# Reshaping a nanobody against a putative Bacillota endonuclease

The surface covered in this run, on a putative endonuclease from Bacillota, comprised a stretch of β-strand, parts of two helices and the loop at the C-terminus. It offered a mixture of nonpolar side chains, charged residues and backbone groups able to form hydrogen bonds.

Target sequence: MKTKHYIYILECSDKTLYTGYTNDLENRLKAHNEGKGAKYTKSRLPVKMVYSETFDDKKEAMSREWFIKHRLTREEKLELIKKGKPL

Starting nanobody (VHH): EVQLLESGGGEVQPGGSLRLSCAASGFSFSISRMSWYRQAPGKQREWVSHITLGGYTDYAESVKGRFTISRDNAKNTLYLQMSSLRAEDTAVYYCARSLGYGYSSIDVWGQGTLVTVKP

A model of the two together, with the target as the first chain:
Amino acid sequence: MKTKHYIYILECSDKTLYTGYTNDLENRLKAHNEGKGAKYTKSRLPVKMVYSETFDDKKEAMSREWFIKHRLTREEKLELIKKGKPL
Amino acid sequence: EVQLLESGGGEVQPGGSLRLSCAASGFSFSISRMSWYRQAPGKQREWVSHITLGGYTDYAESVKGRFTISRDNAKNTLYLQMSSLRAEDTAVYYCARSLGYGYSSIDVWGQGTLVTVKP
């Protein structure tokens, strides 16, 4: 079976953005909204998935997650969300 | 089971309008990137438009200004409003789903709905 890997951005209830990795977008969003996702999002529910990218390689997905999390400004993340594709 | 069901195709005169619908079931529509593709007889399937999770839209140059993609997450439905139709728009139109960016991530296709623009 081919496993797909995803990075995603959530918009939290306070309008802040959360970046994450998963191999199952549906279950991960459900886990976040059930308060079982991450400490950051648990205090900012509900969350809405607003962006994602698909990868065949887990290491590429995790590298991309790190880059979005640490190297992009809020404005750049909003541009990703608006365009729906990498800048 | 994951399904996409297109409707709204038919015959129309040049310059006319049609609205296509795609009813989705069996998956979380709101987290899906949705697209329309089309295939004219004897030609390769080509991308027409997509709409992202956040509502950002993009269009093939050949339909820009004439077609409008939209989604209604409450109804799990994707739409394509087609106007100023031309003979070259004659094709079977397909709804497609992907999770995330990239055409290689399309994992569900609809059966298609035929649009015929009479000469």

All structures were predicted, and each outcome came from comparing computed interfaces, with nothing measured. Numbering is sequential along each chain and follows no antibody scheme. Every substitution was made in the binder, on the best design so far, called the incumbent.

## p.Gly100Ile

The predicted affinity of p.Gly100Ile, in CDR3, declined from that of the starting design. Isoleucine adds bulk and restricts a backbone that glycine leaves flexible, but neither design could be placed reliably on the target, so the cause remained unclear.

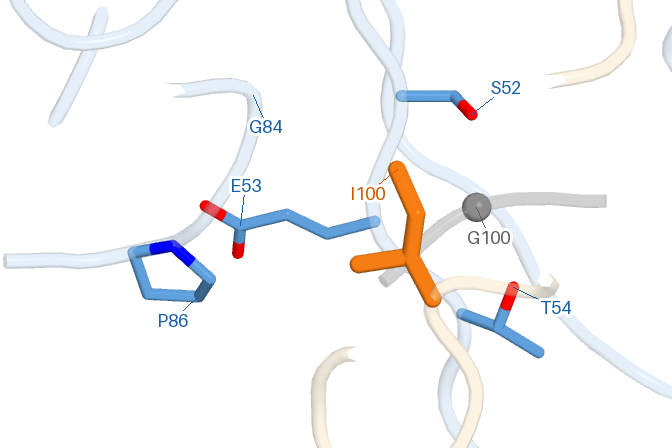
Binder p.Gly100Ile with target Ser52, Glu53, Thr54, Gly84 and Pro86; close-ups show the old side chain in gray, the new in orange and target residues in blue. Dashes in these pictures mark polar contacts in a single prediction; the text counts only contacts that most of the models share.

## p.Leu99Lys

The model estimated that p.Leu99Lys diminished binding. A charge may have been unwelcome at this nonpolar CDR3 position, though there was no trustworthy pose against which to check that idea.

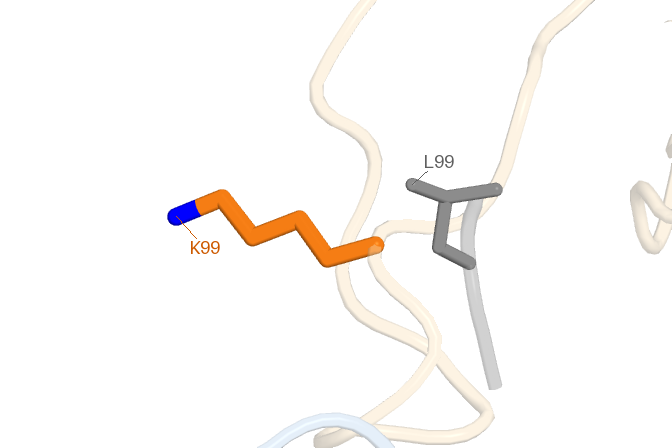
Binder p.Leu99Lys, with the old binder laid onto the new pose and no target residue near enough to draw.

## p.Thr52Asn

Mutant p.Thr52Asn showed essentially no change in computed affinity. Exchanging one small polar side chain for another in CDR2 left the binding mode unresolved, and the starting design remained the incumbent.

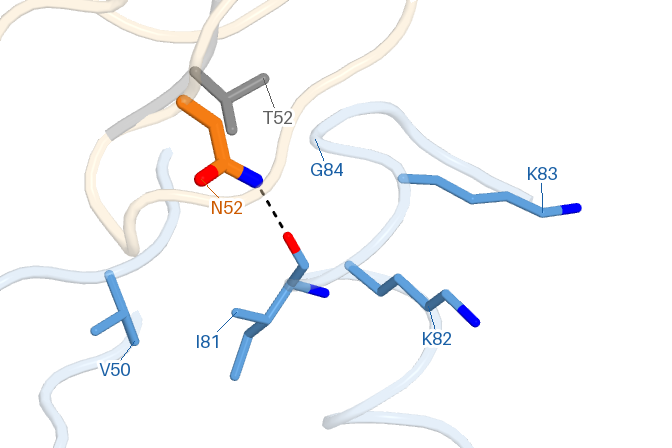
Binder p.Thr52Asn with target Val50, Ile81, Lys82, Lys83 and Gly84.

## p.Tyr56Asp, p.Leu99Ser and p.Tyr101Lys

With p.Tyr56Asp in CDR2 and p.Leu99Ser and p.Tyr101Lys in CDR3, predicted affinity fell below the incumbent's. All three replaced aromatic or aliphatic surface with polar or charged groups. The pose stayed uncertain, and no single substitution could be blamed.

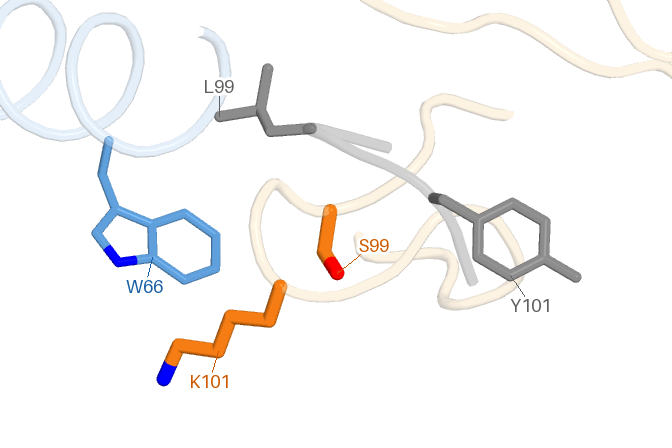
Binder p.Tyr101Lys and p.Leu99Ser with target Trp66, the old binder laid onto the new pose.

## p.Ser28Asn, p.Tyr56Trp and p.Ser105Leu

Together, p.Ser28Asn, p.Tyr56Trp and p.Ser105Leu were estimated to weaken binding. This mutant enlarged one side chain in each CDR but gave no dependable interface from which to explain the loss.

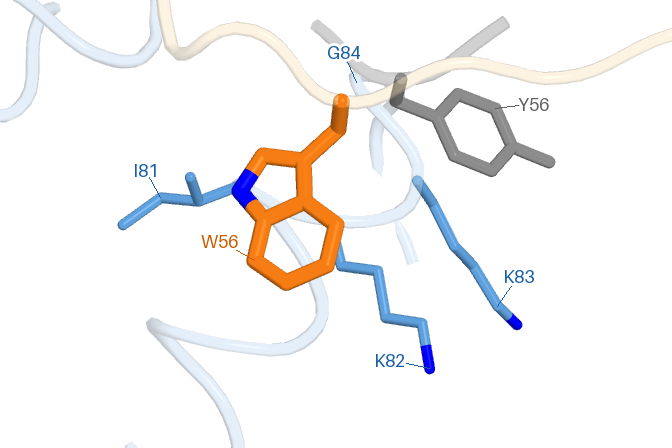
Binder p.Tyr56Trp with target Ile81, Lys82, Lys83 and Gly84.

## p.Arg33Tyr

The CDR1 mutant p.Arg33Tyr gained predicted affinity and became the incumbent. The nanobody now adopted a credible pose, in which its Tyr33 hydrogen-bonded to the backbone of target Ser52. A rigid, neutral ring with a polar tip probably suited that strand better than the flexible, charged arginine.

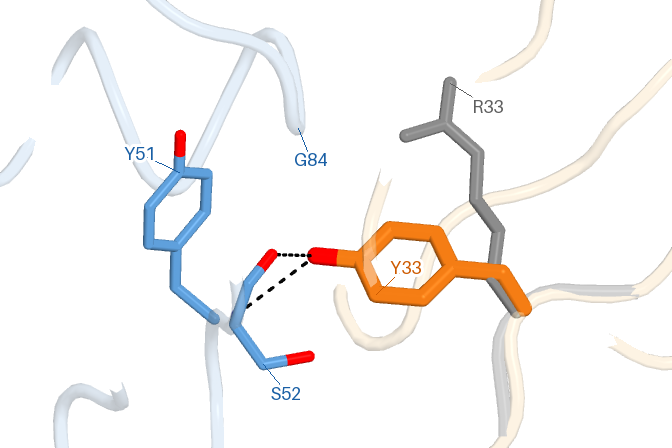
Binder p.Arg33Tyr with target Tyr51, Ser52 and Gly84.

## p.Ile31Tyr

For p.Ile31Tyr, also in CDR1, computed affinity dropped far below the incumbent's. Binder Ile31 had nestled against target Leu25, Glu26 and Met49, where helix meets strand. With tyrosine the pose became uncertain, suggesting that this largely nonpolar spot could not accommodate a long, hydroxyl-bearing ring.

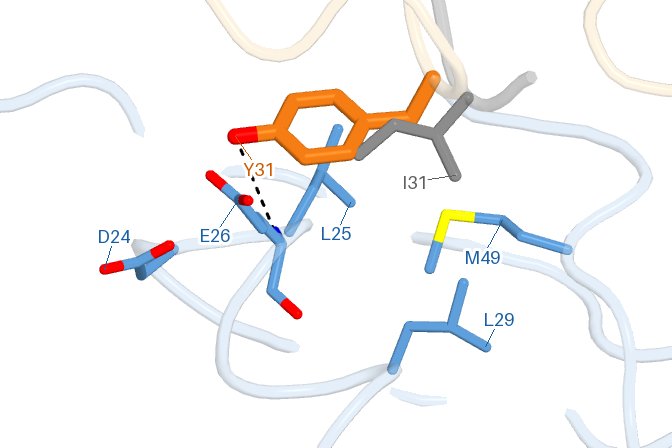
Binder p.Ile31Tyr with target Asp24, Leu25, Glu26, Leu29 and Met49.

## p.Tyr33Gln

The model indicated that p.Tyr33Gln reduced binding. Tyrosine had bonded to the backbone of target Ser52, whereas the glutamine mutant had no well-defined placement. Glutamine can also form hydrogen bonds, so the ring's shape and rigidity seemed to matter as well.

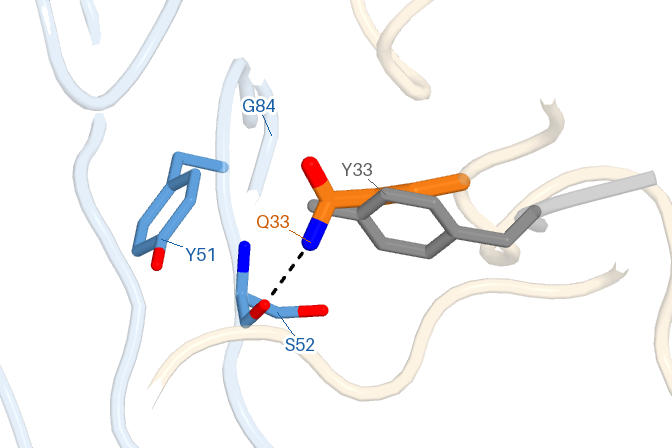
Binder p.Tyr33Gln with target Tyr51, Ser52 and Gly84.

## p.Ser28His, p.Leu53Trp and p.Tyr56Glu

The mutant combining p.Ser28His, p.Leu53Trp and p.Tyr56Glu suffered a large loss in predicted affinity. In the incumbent, Ser28 of CDR1 had hydrogen-bonded to target Glu26. In CDR2, Leu53 had lain against target Met49, Val50 and Tyr51, and Tyr56 against target Ile81 and Lys82. The mutant could no longer be placed with confidence. A broken hydrogen bond, crowding by tryptophan or the loss of the tyrosine ring could each have contributed.

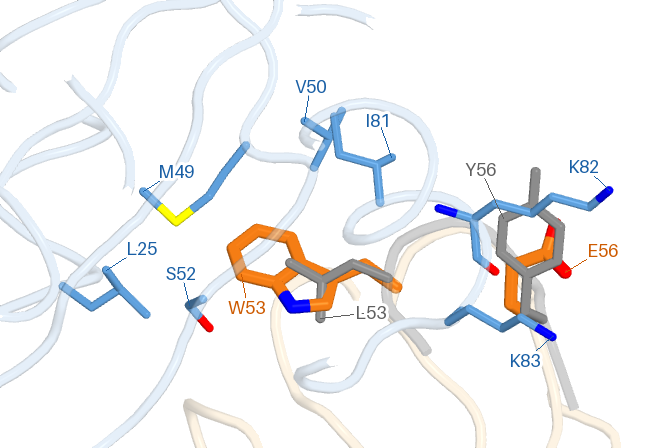
Binder p.Leu53Trp and p.Tyr56Glu with target Leu25, Met49, Val50, Ser52, Ile81, Lys82 and Lys83.

## p.Leu99Trp

Predicted affinity improved greatly with p.Leu99Trp, which was carried forward. Leu99 had made a hydrogen bond through its own backbone to target Ser52. Tryptophan kept it, added a backbone bond to target Thr54, and packed against target Tyr6, Leu25 and Glu26. The broad indole apparently filled space between sheet and helix that leucine did not reach, consistent with the earlier setbacks for mutants carrying lysine or serine here.

Elsewhere, binder Ile31 shifted from target Leu25 and Glu26 to Leu29, and binder Leu53 left target Tyr51. Binder Tyr33 gained a hydrogen bond to the backbone of target Gly84, and binder Tyr56 reached target Lys83.

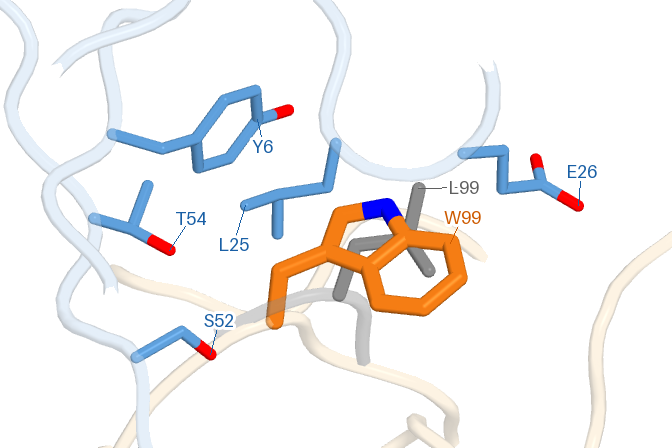
Binder p.Leu99Trp with target Tyr6, Leu25, Glu26, Ser52 and Thr54.

## p.Tyr33His

By the model's estimate, p.Tyr33His weakened binding. Histidine retained the bond to the backbone of target Ser52 and added another to that residue, but lost tyrosine's packing and hydrogen bond at target Gly84. New contacts from binder Ile31 to target Glu26, and from the backbone of binder Gly100 to target Thr54, did not compensate. The smaller ring may have been too short to bridge the strand and the C-terminal loop.

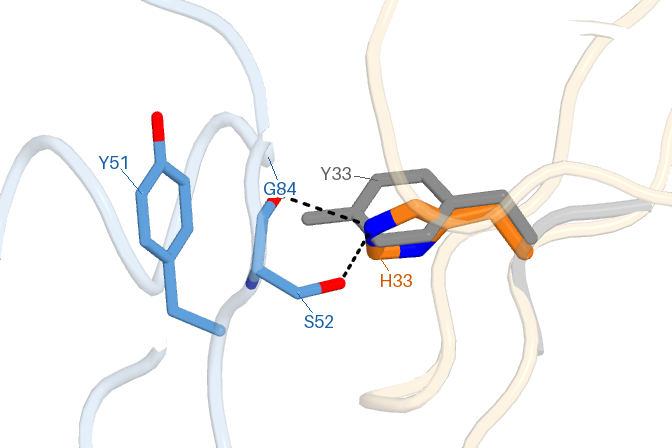
Binder p.Tyr33His with target Tyr51, Ser52 and Gly84.

## p.Phe27Tyr

Mutant p.Phe27Tyr, in CDR1, lost computed affinity. Either ring only grazed target Glu26, so the contacts did not explain the cost of the added hydroxyl.

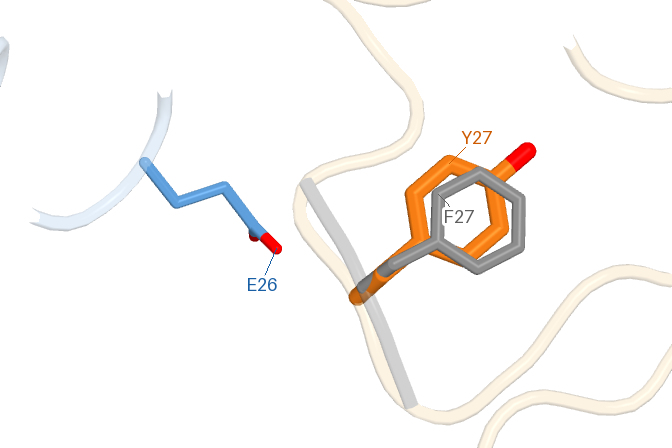
Binder p.Phe27Tyr with target Glu26.

## p.Gly54Val

With p.Gly54Val in CDR2, modelled affinity rose, giving a new incumbent. Glycine had made no persistent contact, whereas valine rested on target Val50 and Ile81, and covering that hydrophobic pair plausibly supplied the gain. Binder Leu53 also regained target Tyr51. In exchange, target Gly84 lost its hydrogen bond from binder Tyr33 and its packing with binder Thr52, while binder Ser105 eased away from target Thr54.

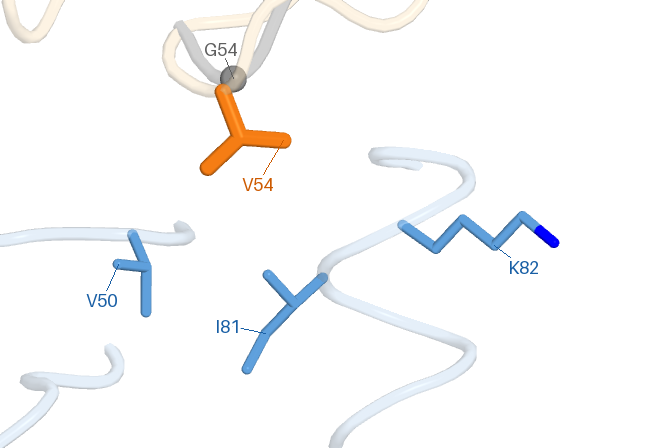
Binder p.Gly54Val with target Val50, Ile81 and Lys82.

## p.Val54Thr

The model estimated that p.Val54Thr left binding about the same, and valine stayed. Threonine held on to target Val50 but not Ile81, suggesting that a small β-branched side chain against Val50 provided most of the benefit.

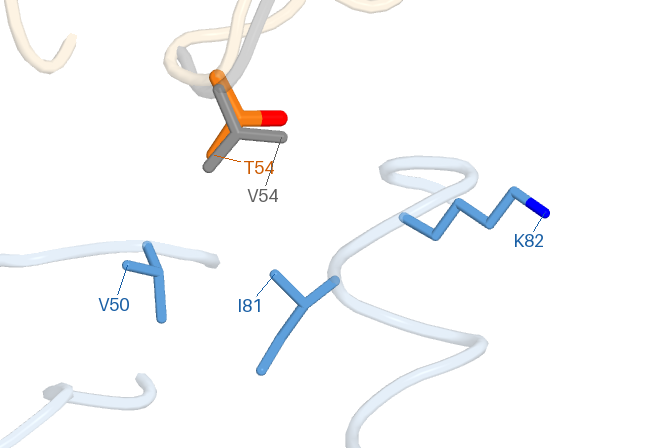
Binder p.Val54Thr with target Val50, Ile81 and Lys82.

## p.Ser105Gly

The CDR3 mutant p.Ser105Gly showed a steep loss in predicted affinity. Serine and glycine alike only brushed target Thr54. Binder Leu53 lost target Tyr51, but that had also happened with p.Leu99Trp, so the contacts explained little. Glycine may instead have made the loop too flexible.

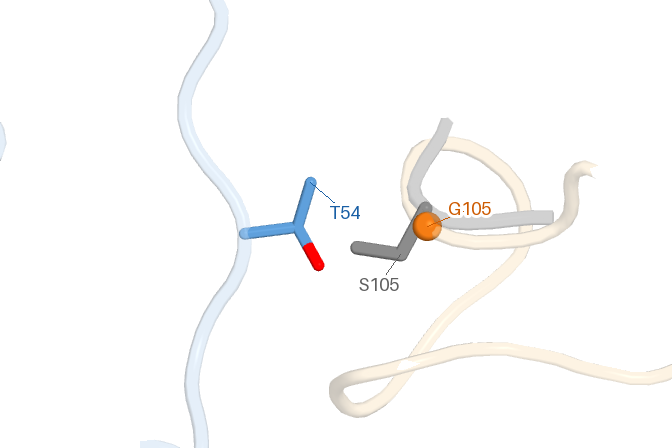
Binder p.Ser105Gly with target Thr54.

## p.Ser28Thr, p.Tyr103Pro and p.Ile106Pro

Predicted affinity improved on the incumbent's with p.Ser28Thr, p.Tyr103Pro and p.Ile106Pro, and all three were kept. In CDR1, Thr28 preserved serine's packing and its backbone and side-chain hydrogen bonds to target Glu26. In CDR3, Pro103 settled against target Phe55 and Asp56, where tyrosine had made no lasting contact. Position 106 had no stable partner on the target before or after.

Binder Tyr101 gained a backbone-to-backbone hydrogen bond with target Thr54 as binder Trp99 lost its bond there. Binder Ser104 bonded to target Lys4, binder Ile31 regained target Leu25, and binder Leu53 left target Tyr51. The prolines may have stiffened CDR3 in a shape that followed the strand, but none of the three substitutions was tested alone.

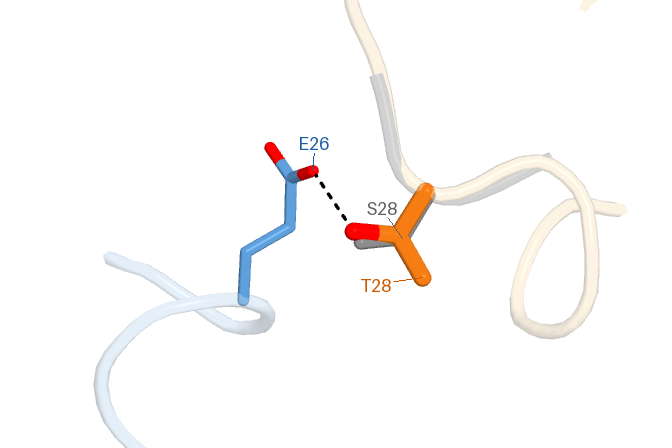
Binder p.Ser28Thr with target Glu26.

## The resulting design and what the target favored

The best design carried p.Ser28Thr, p.Arg33Tyr, p.Gly54Val, p.Leu99Trp, p.Tyr103Pro and p.Ile106Pro. It was predicted to bind far better than the starting nanobody, through a confidently modelled interface.

Final sequence: EVQLLESGGGEVQPGGSLRLSCAASGFTFSISYMSWYRQAPGKQREWVSHITLVGYTDYAESVKGRFTISRDNAKNTLYLQMSSLRAEDTAVYYCARSWGYGPSSPDVWGQGTLVTVKP

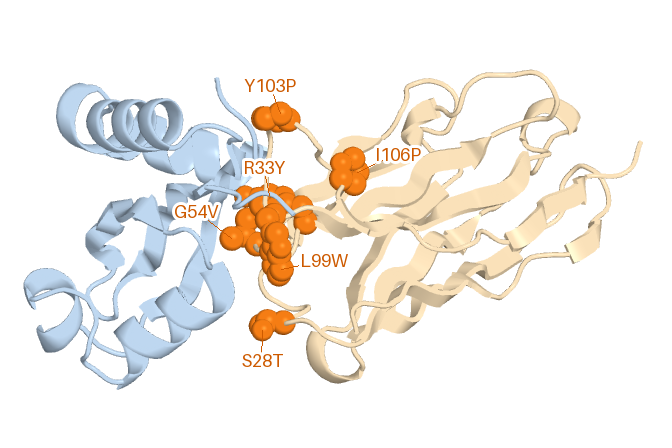
The whole final complex, with the target pale blue, the binder pale orange and side chains that differ from the start as orange spheres.

The predictions favored a binder anchored by two aromatics: tryptophan at 99, against target Tyr6, Leu25 and Glu26, and tyrosine at 33, spanning target Ser52 and Gly84. Around these they favored modest aliphatic side chains, with binder Ile31 and Leu53 meeting target Met49, and valine or similarly shaped threonine at 54 covering target Val50.

In the preferred interface, serine or threonine at binder position 28 bonded to target Glu26, and binder Tyr56 lay against target Lys82 and Lys83. In CDR3, Tyr101 paired with the backbone of target Thr54 and packed against target Lys85 and Pro86. Binder Pro103 met target Phe55 and Asp56, and binder Ser104 bonded to target Lys4.

In the binder, the predictions argued against tyrosine at 27 or 31, arginine, glutamine or histidine at 33, lysine at 99, isoleucine at 100 and glycine at 105. Tryptophan at 53 and acidic residues or tryptophan at 56 were suspect, but were tried only in combinations.